# Nanobody variants against a DUF6314 domain-containing protein

Target, a DUF6314 domain-containing protein from Alphaproteobacteria: MSVLDRFEGRWALKRDIFDLDSNWTGKLVGEAVFRRVGDWLELNERGTLKFAGLQAMEATRRYLWTSRDGLIDVHFDDERFFHRFDPSLPVAEASHLCEADLYDVRYVFDDADHWRAEWRVVGPRKDYRMVSRHSR

Starting nanobody, numbered sequentially along the chain: QVQLQESGGGLVQAGGSLRLSCAASGFTVVYNNMGWYRQAPGKEREFVAAIKPDGWRLYADSVKGRFTISRDNAKNTVYLQMNSLKPEDTAVYYCAASTPSFGREWDYWGQGTQVTVSS

Co-folded model of the target and the binder:
């Protein structure tokens, strides 16, 4: 019924991080769980993050998703609006300007059980890419 | 001028809770990486937790499930909620801030607040 329904449930999450400012690379292995909470579809990510040369860390992140007119609005965990994308497209693009930092994302929907978000974040003191792969 | 001021430390019984605060001035916490480190006597400073502008929260394995980092944008303040405290959590806790993407050194440090957990 809702465009959010296809995301609901548990996904294996693998994320590659390429920090172009510091020439670091990192990997996260974990889960993304989408769960209905009131009018939100709450995304909770949890995993183990490893950067070369550093101890593994637990990493978490929470976003709040909602739908409007067949589009998905993504909000930070404090409910500030982040970006909007069209989940009906095989490739959907969005951008968000946060102060001086530009967040660009491409969502790629390979099939019902495999999709990824490809991020580029650029600002005066940051330049990194992140690919979050979801499978079930 | 960037300043970080920690507060909320003190003496607490094992199993108890404390909430540390880090009030920032001279920059905006929601747009920067914020973190907590701790140092026990005779030990090297160790990472505890961090929160990033895009909503990532990172925790050392020794505190996962017990500590929670958060921030209040209106107060320009970062918090460390410490639950189920153990004597080995006894340390001076430092707030840190930076503008790096990932894995960079921290640019600013607070003066620290003492946490003592008695058995």
């Amino acid at each position: 019924m809702s465009v959010l329904d296809r995301f609901e449930g548990r996904w294996a999450l693998k994320r590659d991080i390429f920090d172009l400012d510091s020439n670091w690379t990192g990997k996260l292995v974990g889960e993304a769980v989408f769960r209905r909470v009131g009018d939100w579809l709450e995304l909770n990510e949890r995993g183990t993050l490893k950067f070369a040369g550093l101890q593994a860390m637990e990493a978490t992140r929470r976003y709040l998703w909602t739908s409007r007119d067949g589009l998905i609005d993504v909000h930070f965990d404090d409910e500030r609006f982040f970006h909007r994308f069209d989940p009906s497209l095989p490739v959907a693009e969005a951008s968000h300007l946060c102060e001086a930092d530009l967040y660009d994302v491409r969502y790629v929907f390979d099939d019902a059980d495999h999709w990824r978000a490809e991020w580029r974040v650029v600002g005066p003191r940051k330049d990194y890419r992140m690919v979050s792969r979801h499978s079930r | 001028q960037v300043q970080l001021q920690e507060s909320g430390g003190g003496l607490v019984q094992a199993g108890g809770s404390l909430r540390l605060s880090c009030a920032a001035s001279g920059f905006t916490v929601v747009y920067n990486n914020m973190g907590w480190y701790r140092q026990a006597p005779g030990k090297e400073r160790e990472f505890v937790a961090a929160i990033k502008p895009d909503g990532w929260r990172l925790y050392a394995d020794s505190v996962k499930g017990r500590f929670t980092i958060s921030r209040d944008n209106a107060k320009n303040t970062v918090y460390l909620q410490m639950n189920s405290l153990k004597p080995e959590d006894t340390a001076v806790y430092y707030c840190a801030a930076s503008t790096p993407s990932f894995g960079r050194e921290w640019d600013y440090w607070g003066q620290g607040t003492q946490v003592t957990v008695s058995s």

Every structure and outcome described here is a computational prediction, not a measurement.

## CDR2 and its neighbouring loops

The first variant has tyrosine in place of the binder's Asn32 (CDR1) and leucine in place of Trp56 (CDR2), and scores far below the starting design. Trp56 spans a target patch including Ile17, Leu28, Leu49 and Arg61, whereas leucine reaches only Arg61. Binder Asp54 also loses its backbone hydrogen bond to target Tyr63. Position 32 makes no stable contact either way, but neither substitution can be blamed alone.

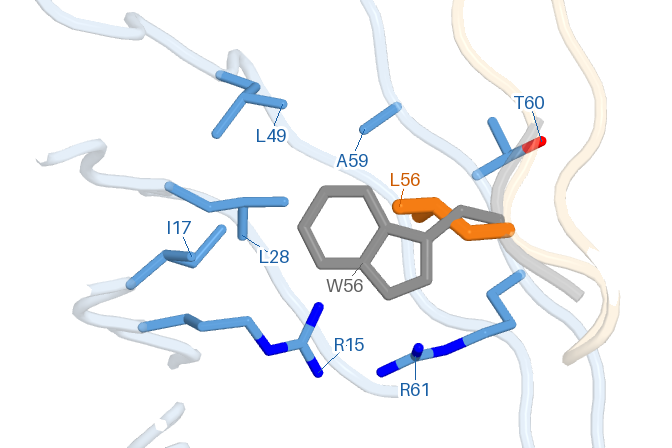
Leucine (orange) in place of binder Trp56 (gray), with target residues including Ile17, Leu49 and Arg61 in blue. Only one of the repeated predictions is pictured each time, with dashes for its possible hydrogen bonds; the text goes by what most predictions agree on, which may be fewer bonds.

With valine in place of Arg57 (CDR2) and glutamate in place of Pro100 (CDR3), the nanobody scores above the start, and both substitutions carry forward. Valine keeps the backbone pairing with target Thr60 but gives up a salt bridge to target Asp77. Glutamate rests against target Arg125, which proline only grazes, and this closer fit may contribute.

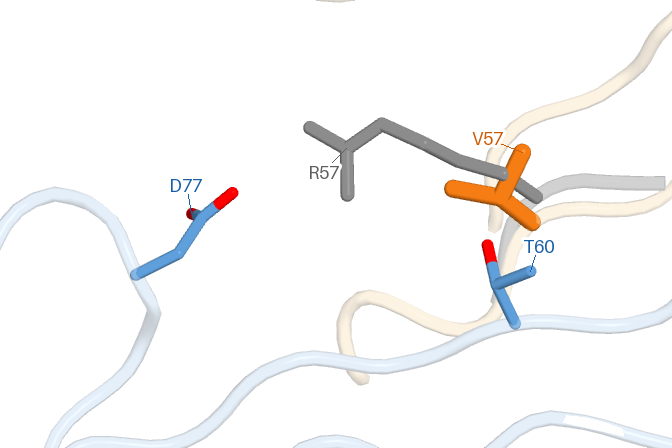
Valine in place of binder Arg57, near target Thr60 and Asp77.

Isoleucine in place of Tyr31 (CDR1), combined with proline in place of Gly55 (CDR2), scores far below the best design so far. Tyr31 originally lies against target Cys98 and Glu99, but the variant yields no reliable complex for comparison. Proline may distort a turn that needs a more flexible backbone.

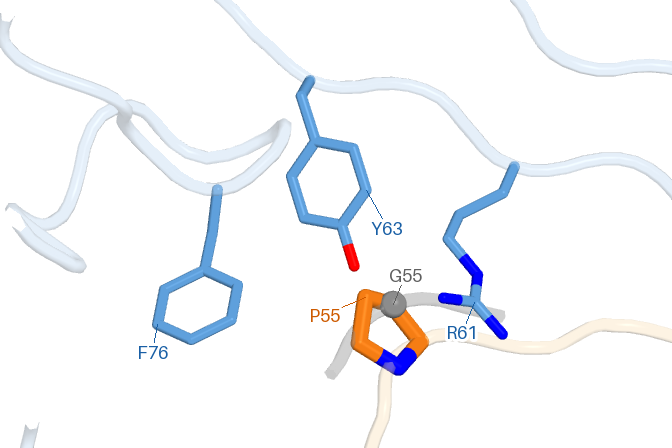
Proline in place of binder Gly55, near target Arg61, Tyr63 and Phe76.

A CDR2 variant with lysine in place of Asp54 and tyrosine in place of Trp56 also scores far below the best design so far, and its placement is uncertain. Asp54 forms a salt bridge with target Arg61, so reversing its charge could turn attraction into repulsion.

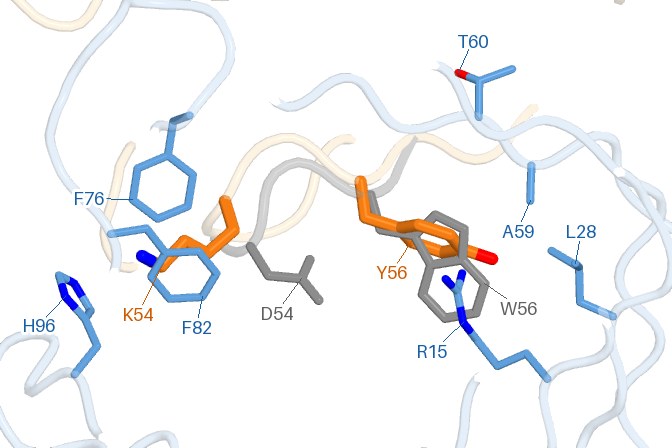
Lysine and tyrosine in place of binder Asp54 and Trp56, overlaid on the earlier pose near target Arg15, Leu28 and Phe76.

Tyrosine in place of Pro53 (CDR2) scores level with the best design so far and is not kept. The ring settles against target Phe76, Cys98 and Tyr103, which proline hardly reaches, and hydrogen-bonds to target His96. Binder Asp54 loses its salt bridge, perhaps offsetting these gains.

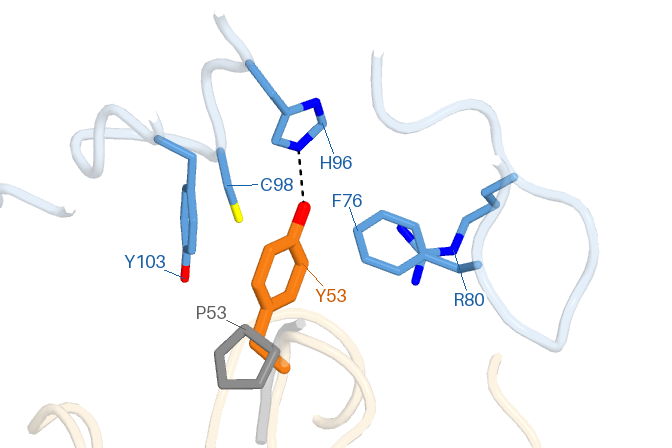
Tyrosine in place of binder Pro53, near target Phe76, His96, Cys98 and Tyr103.

## CDR3 and the flanking contacts

Isoleucine in place of Arg104 (CDR3) scores about the same as the best design so far, so arginine stays. Both side chains lie against target Trp24, suggesting that a nonpolar stretch suffices there. Isoleucine's extra contact with target Leu54 brings no evident benefit.

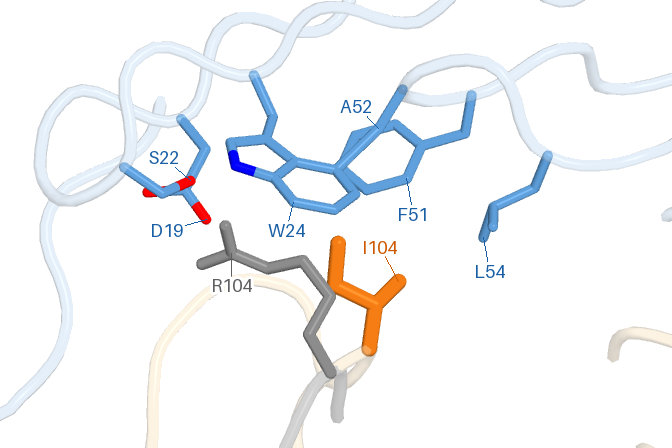
Isoleucine in place of binder Arg104, near target Trp24 and Leu54.

With glutamine in place of Glu100 (CDR3), the variant again scores level, and glutamate is retained. The similarly shaped side chains both rest on target Arg125, so the negative charge appears dispensable.

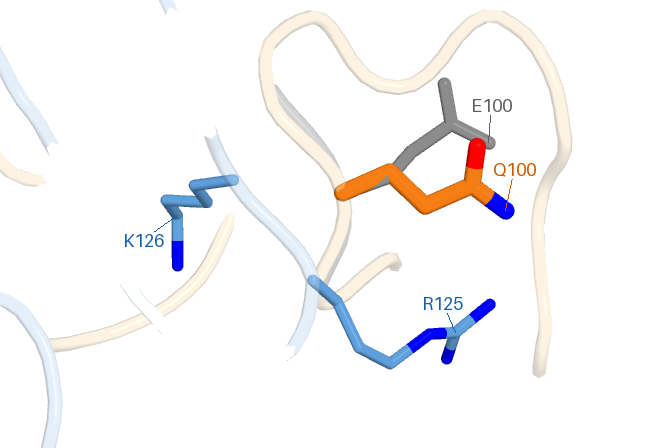
Glutamine in place of binder Glu100, near target Arg125 and Lys126.

Tyrosine in place of Asp54 (CDR2) and glutamine in place of Thr99 (CDR3) together score far below the best design so far. Asp54 normally pairs with target Arg61, while Thr99 hydrogen-bonds to target Arg125 and Lys126. Larger side chains might disrupt either site, but there is no dependable model to show which.

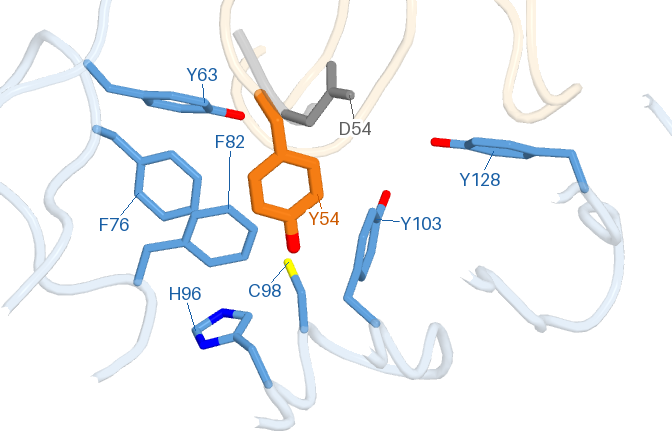
Tyrosine in place of binder Asp54, near target Tyr63, Phe76 and Tyr128.

Asparagine in place of Tyr31 (CDR1) scores on a par with the best design so far and is set aside. It preserves the contacts with target Cys98 and Glu99 and adds a hydrogen bond to the latter, so this target loop seems not to require an aromatic partner.

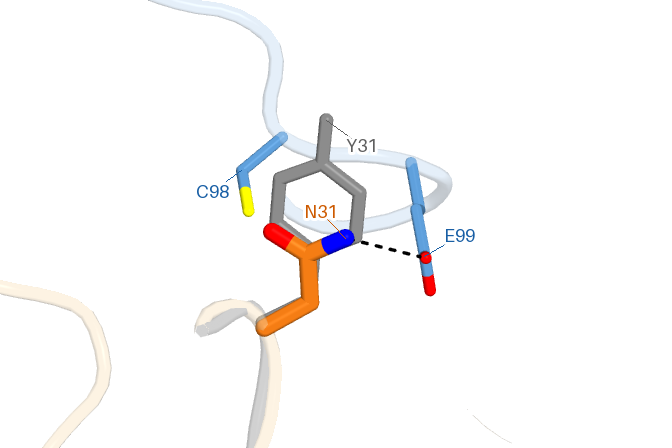
Asparagine in place of binder Tyr31, near target Cys98 and Glu99.

The next variant, with leucine in place of Val57 (CDR2) and tyrosine in place of Phe102 (CDR3), scores about even, leaving the best design so far unchanged. The backbone pairing with target Thr60 persists. Tyrosine retains target Ile17, Phe51 and Tyr128 and trades Asp19 for Met130, consistent with a largely hydrophobic site that accepts either ring.

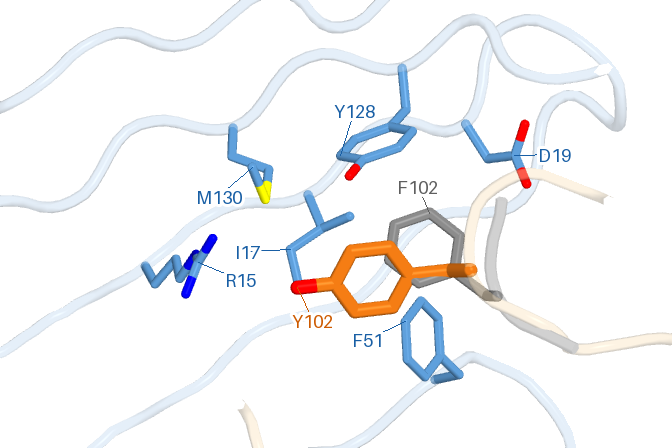
Tyrosine in place of binder Phe102, near target Ile17, Phe51, Tyr128 and Met130.

## The target strands around Arg61 and Tyr128

Leucine in place of Trp56 (CDR2), now on its own, scores above the best design so far and carries forward. Tryptophan's broad footprint again shrinks to target Arg61, so the contacts do not explain the gain. The result points to binder Tyr32 as the likelier liability in the first variant, although the backgrounds differ.

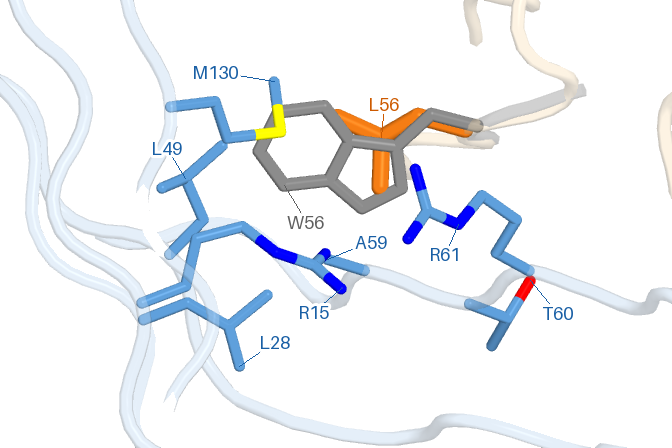
Leucine in place of binder Trp56, near target Leu28, Leu49 and Arg61.

Serine in place of Asp54 (CDR2), paired with glutamine in place of Arg104 (CDR3), scores far below this new best design and cannot be placed reliably. Serine cannot form the salt bridge to target Arg61, and arginine's contacts with target Ser22 and Trp24 may also suffer. All three Asp54 replacements share this outcome, suggesting that the carboxylate matters, though each comes with a second substitution.

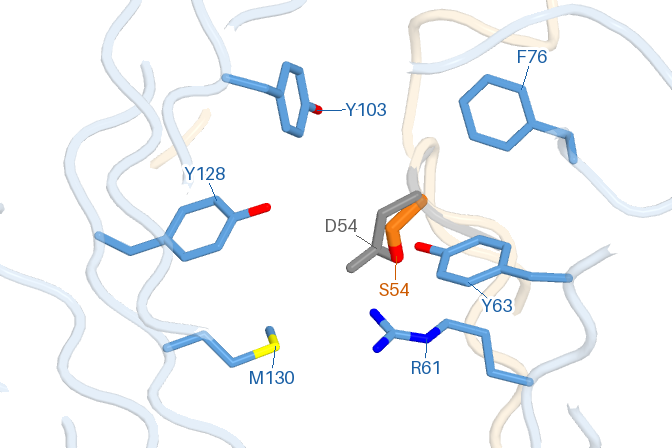
Serine in place of binder Asp54, overlaid on the earlier pose near target Arg61 and Tyr63.

With glutamine in place of Leu56 (CDR2) and glutamate in place of Asp107 (CDR3), the nanobody scores far below the best design so far. Position 56 still touches target Arg61, and position 107 keeps its salt bridge to target Arg125. These contacts leave the drop unexplained.

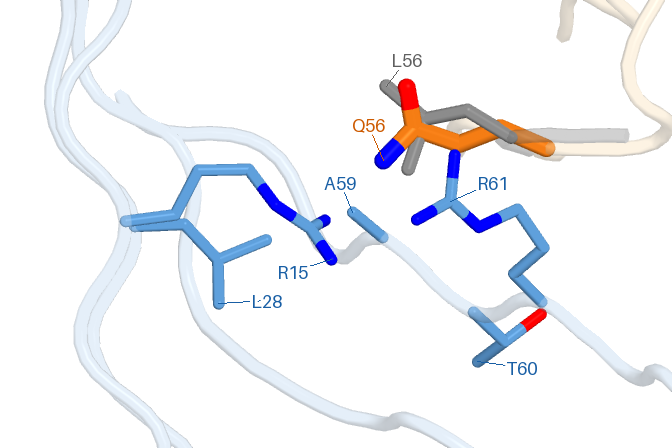
Glutamine in place of binder Leu56, near target Leu28, Ala59 and Arg61.

In CDR3, tyrosine in place of Ser101 and methionine in place of Phe102 score far below the best design so far. Tyrosine loses serine's hydrogen bond to the backbone of target Asp127. Methionine keeps much of phenylalanine's packing but no longer reaches target Tyr128 or Met130. Either added bulk at 101 or the missing ring at 102 could be responsible.

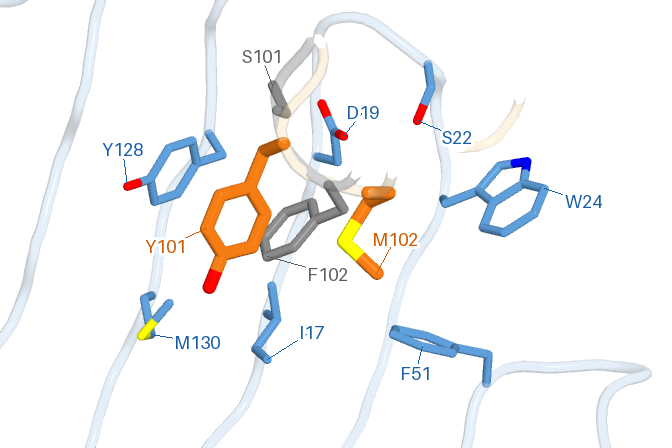
Tyrosine and methionine in place of binder Ser101 and Phe102, near target Ile17, Phe51, Tyr128 and Met130.

## The target surface around Phe76 and Asp77

Phenylalanine in place of Lys52 and arginine in place of Val57, both in CDR2, score above the best design so far and are kept. Arginine restores the salt bridge to target Asp77, while position 52 has no persistent target contact before or after. The charge pair may help, or phenylalanine may act through loop shape. The gain comes despite lost contacts, including that of binder Leu56 with target Arg61.

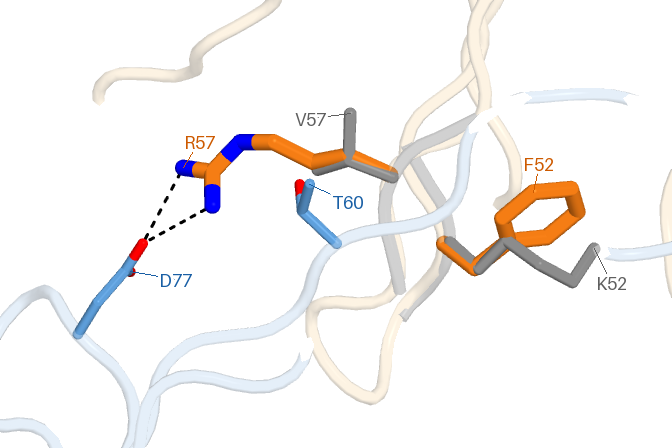
Phenylalanine and arginine in place of binder Lys52 and Val57, with target Thr60 and Asp77.

A variant with tyrosine in place of Gly55 (CDR2) and arginine in place of Glu100 (CDR3) scores level with that design and is not adopted. Where glycine makes little contact, tyrosine lies along target Phe76, Asp77 and Asp78, hydrogen-bonding to the last. Arginine still touches target Arg125 but replaces a salt bridge with neighbouring positive charges, so the two effects may cancel.

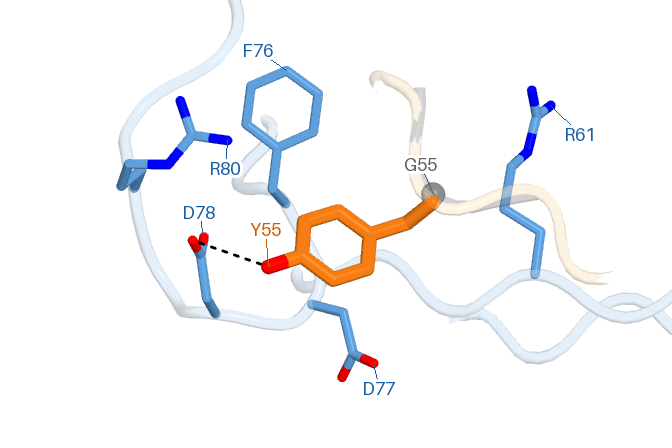
Tyrosine in place of binder Gly55, near target Phe76, Asp77 and Asp78.

Tryptophan in place of Pro53 (CDR2), together with histidine in place of Arg104 (CDR3), scores far below the best design so far. Tryptophan exchanges proline's glancing contacts for packing against target Phe82, Tyr103 and Tyr128. Histidine keeps target Trp24 but loses Ser22, and binder Phe102 loses target Met130. The bulky indole may disturb nearby packing, though its effect is not isolated.

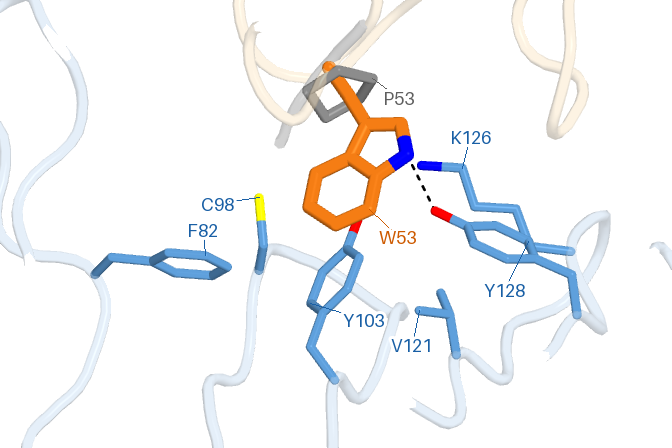
Tryptophan in place of binder Pro53, near target Phe82, Tyr103 and Tyr128.

## The whole interface

The best design overall has phenylalanine in place of Lys52, leucine in place of Trp56 and glutamate in place of Pro100, with Arg57 restored. It scores far above the start, and its interface is predicted with confidence.

Final nanobody: QVQLQESGGGLVQAGGSLRLSCAASGFTVVYNNMGWYRQAPGKEREFVAAIFPDGLRLYADSVKGRFTISRDNAKNTVYLQMNSLKPEDTAVYYCAASTESFGREWDYWGQGTQVTVSS

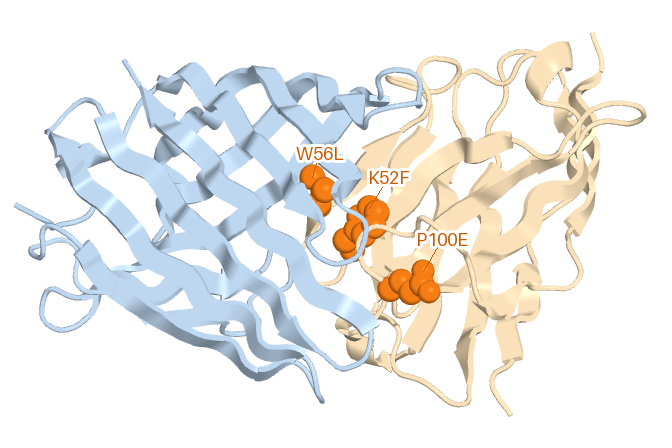
The final complex, with the target in pale blue, the binder in pale orange and side chains that differ from the start as orange spheres.

The predictions favor a CDR2 whose backbone at positions 57 and 59 pairs with the target strand at Thr60 and Glu58. Beside it, nonpolar binder residues Leu58 and Phe47 cover target Met57. Charges are matched by binder Asp54 with target Arg61, and by binder Arg57 with target Asp77, although aliphatic residues are tolerated at 57. Leucine is preferred to tryptophan at 56 despite touching less of the target.

In CDR3, they favor an aromatic ring at 102 against target Ile17, Phe51 and Tyr128, probably with a small residue at 101. Binder Thr99, Glu100 and Asp107 surround target Arg125, with glutamine serving equally at 100. Binder positions 31 and 104 each accept quite different side chains.

The predictions argue most consistently against replacing binder Asp54. Tyrosine at 32, tryptophan at 53, proline at 55 and glutamine at 56 also warrant caution, although all of this evidence comes from paired substitutions. Extra contacts from a larger side chain do not by themselves imply stronger predicted binding.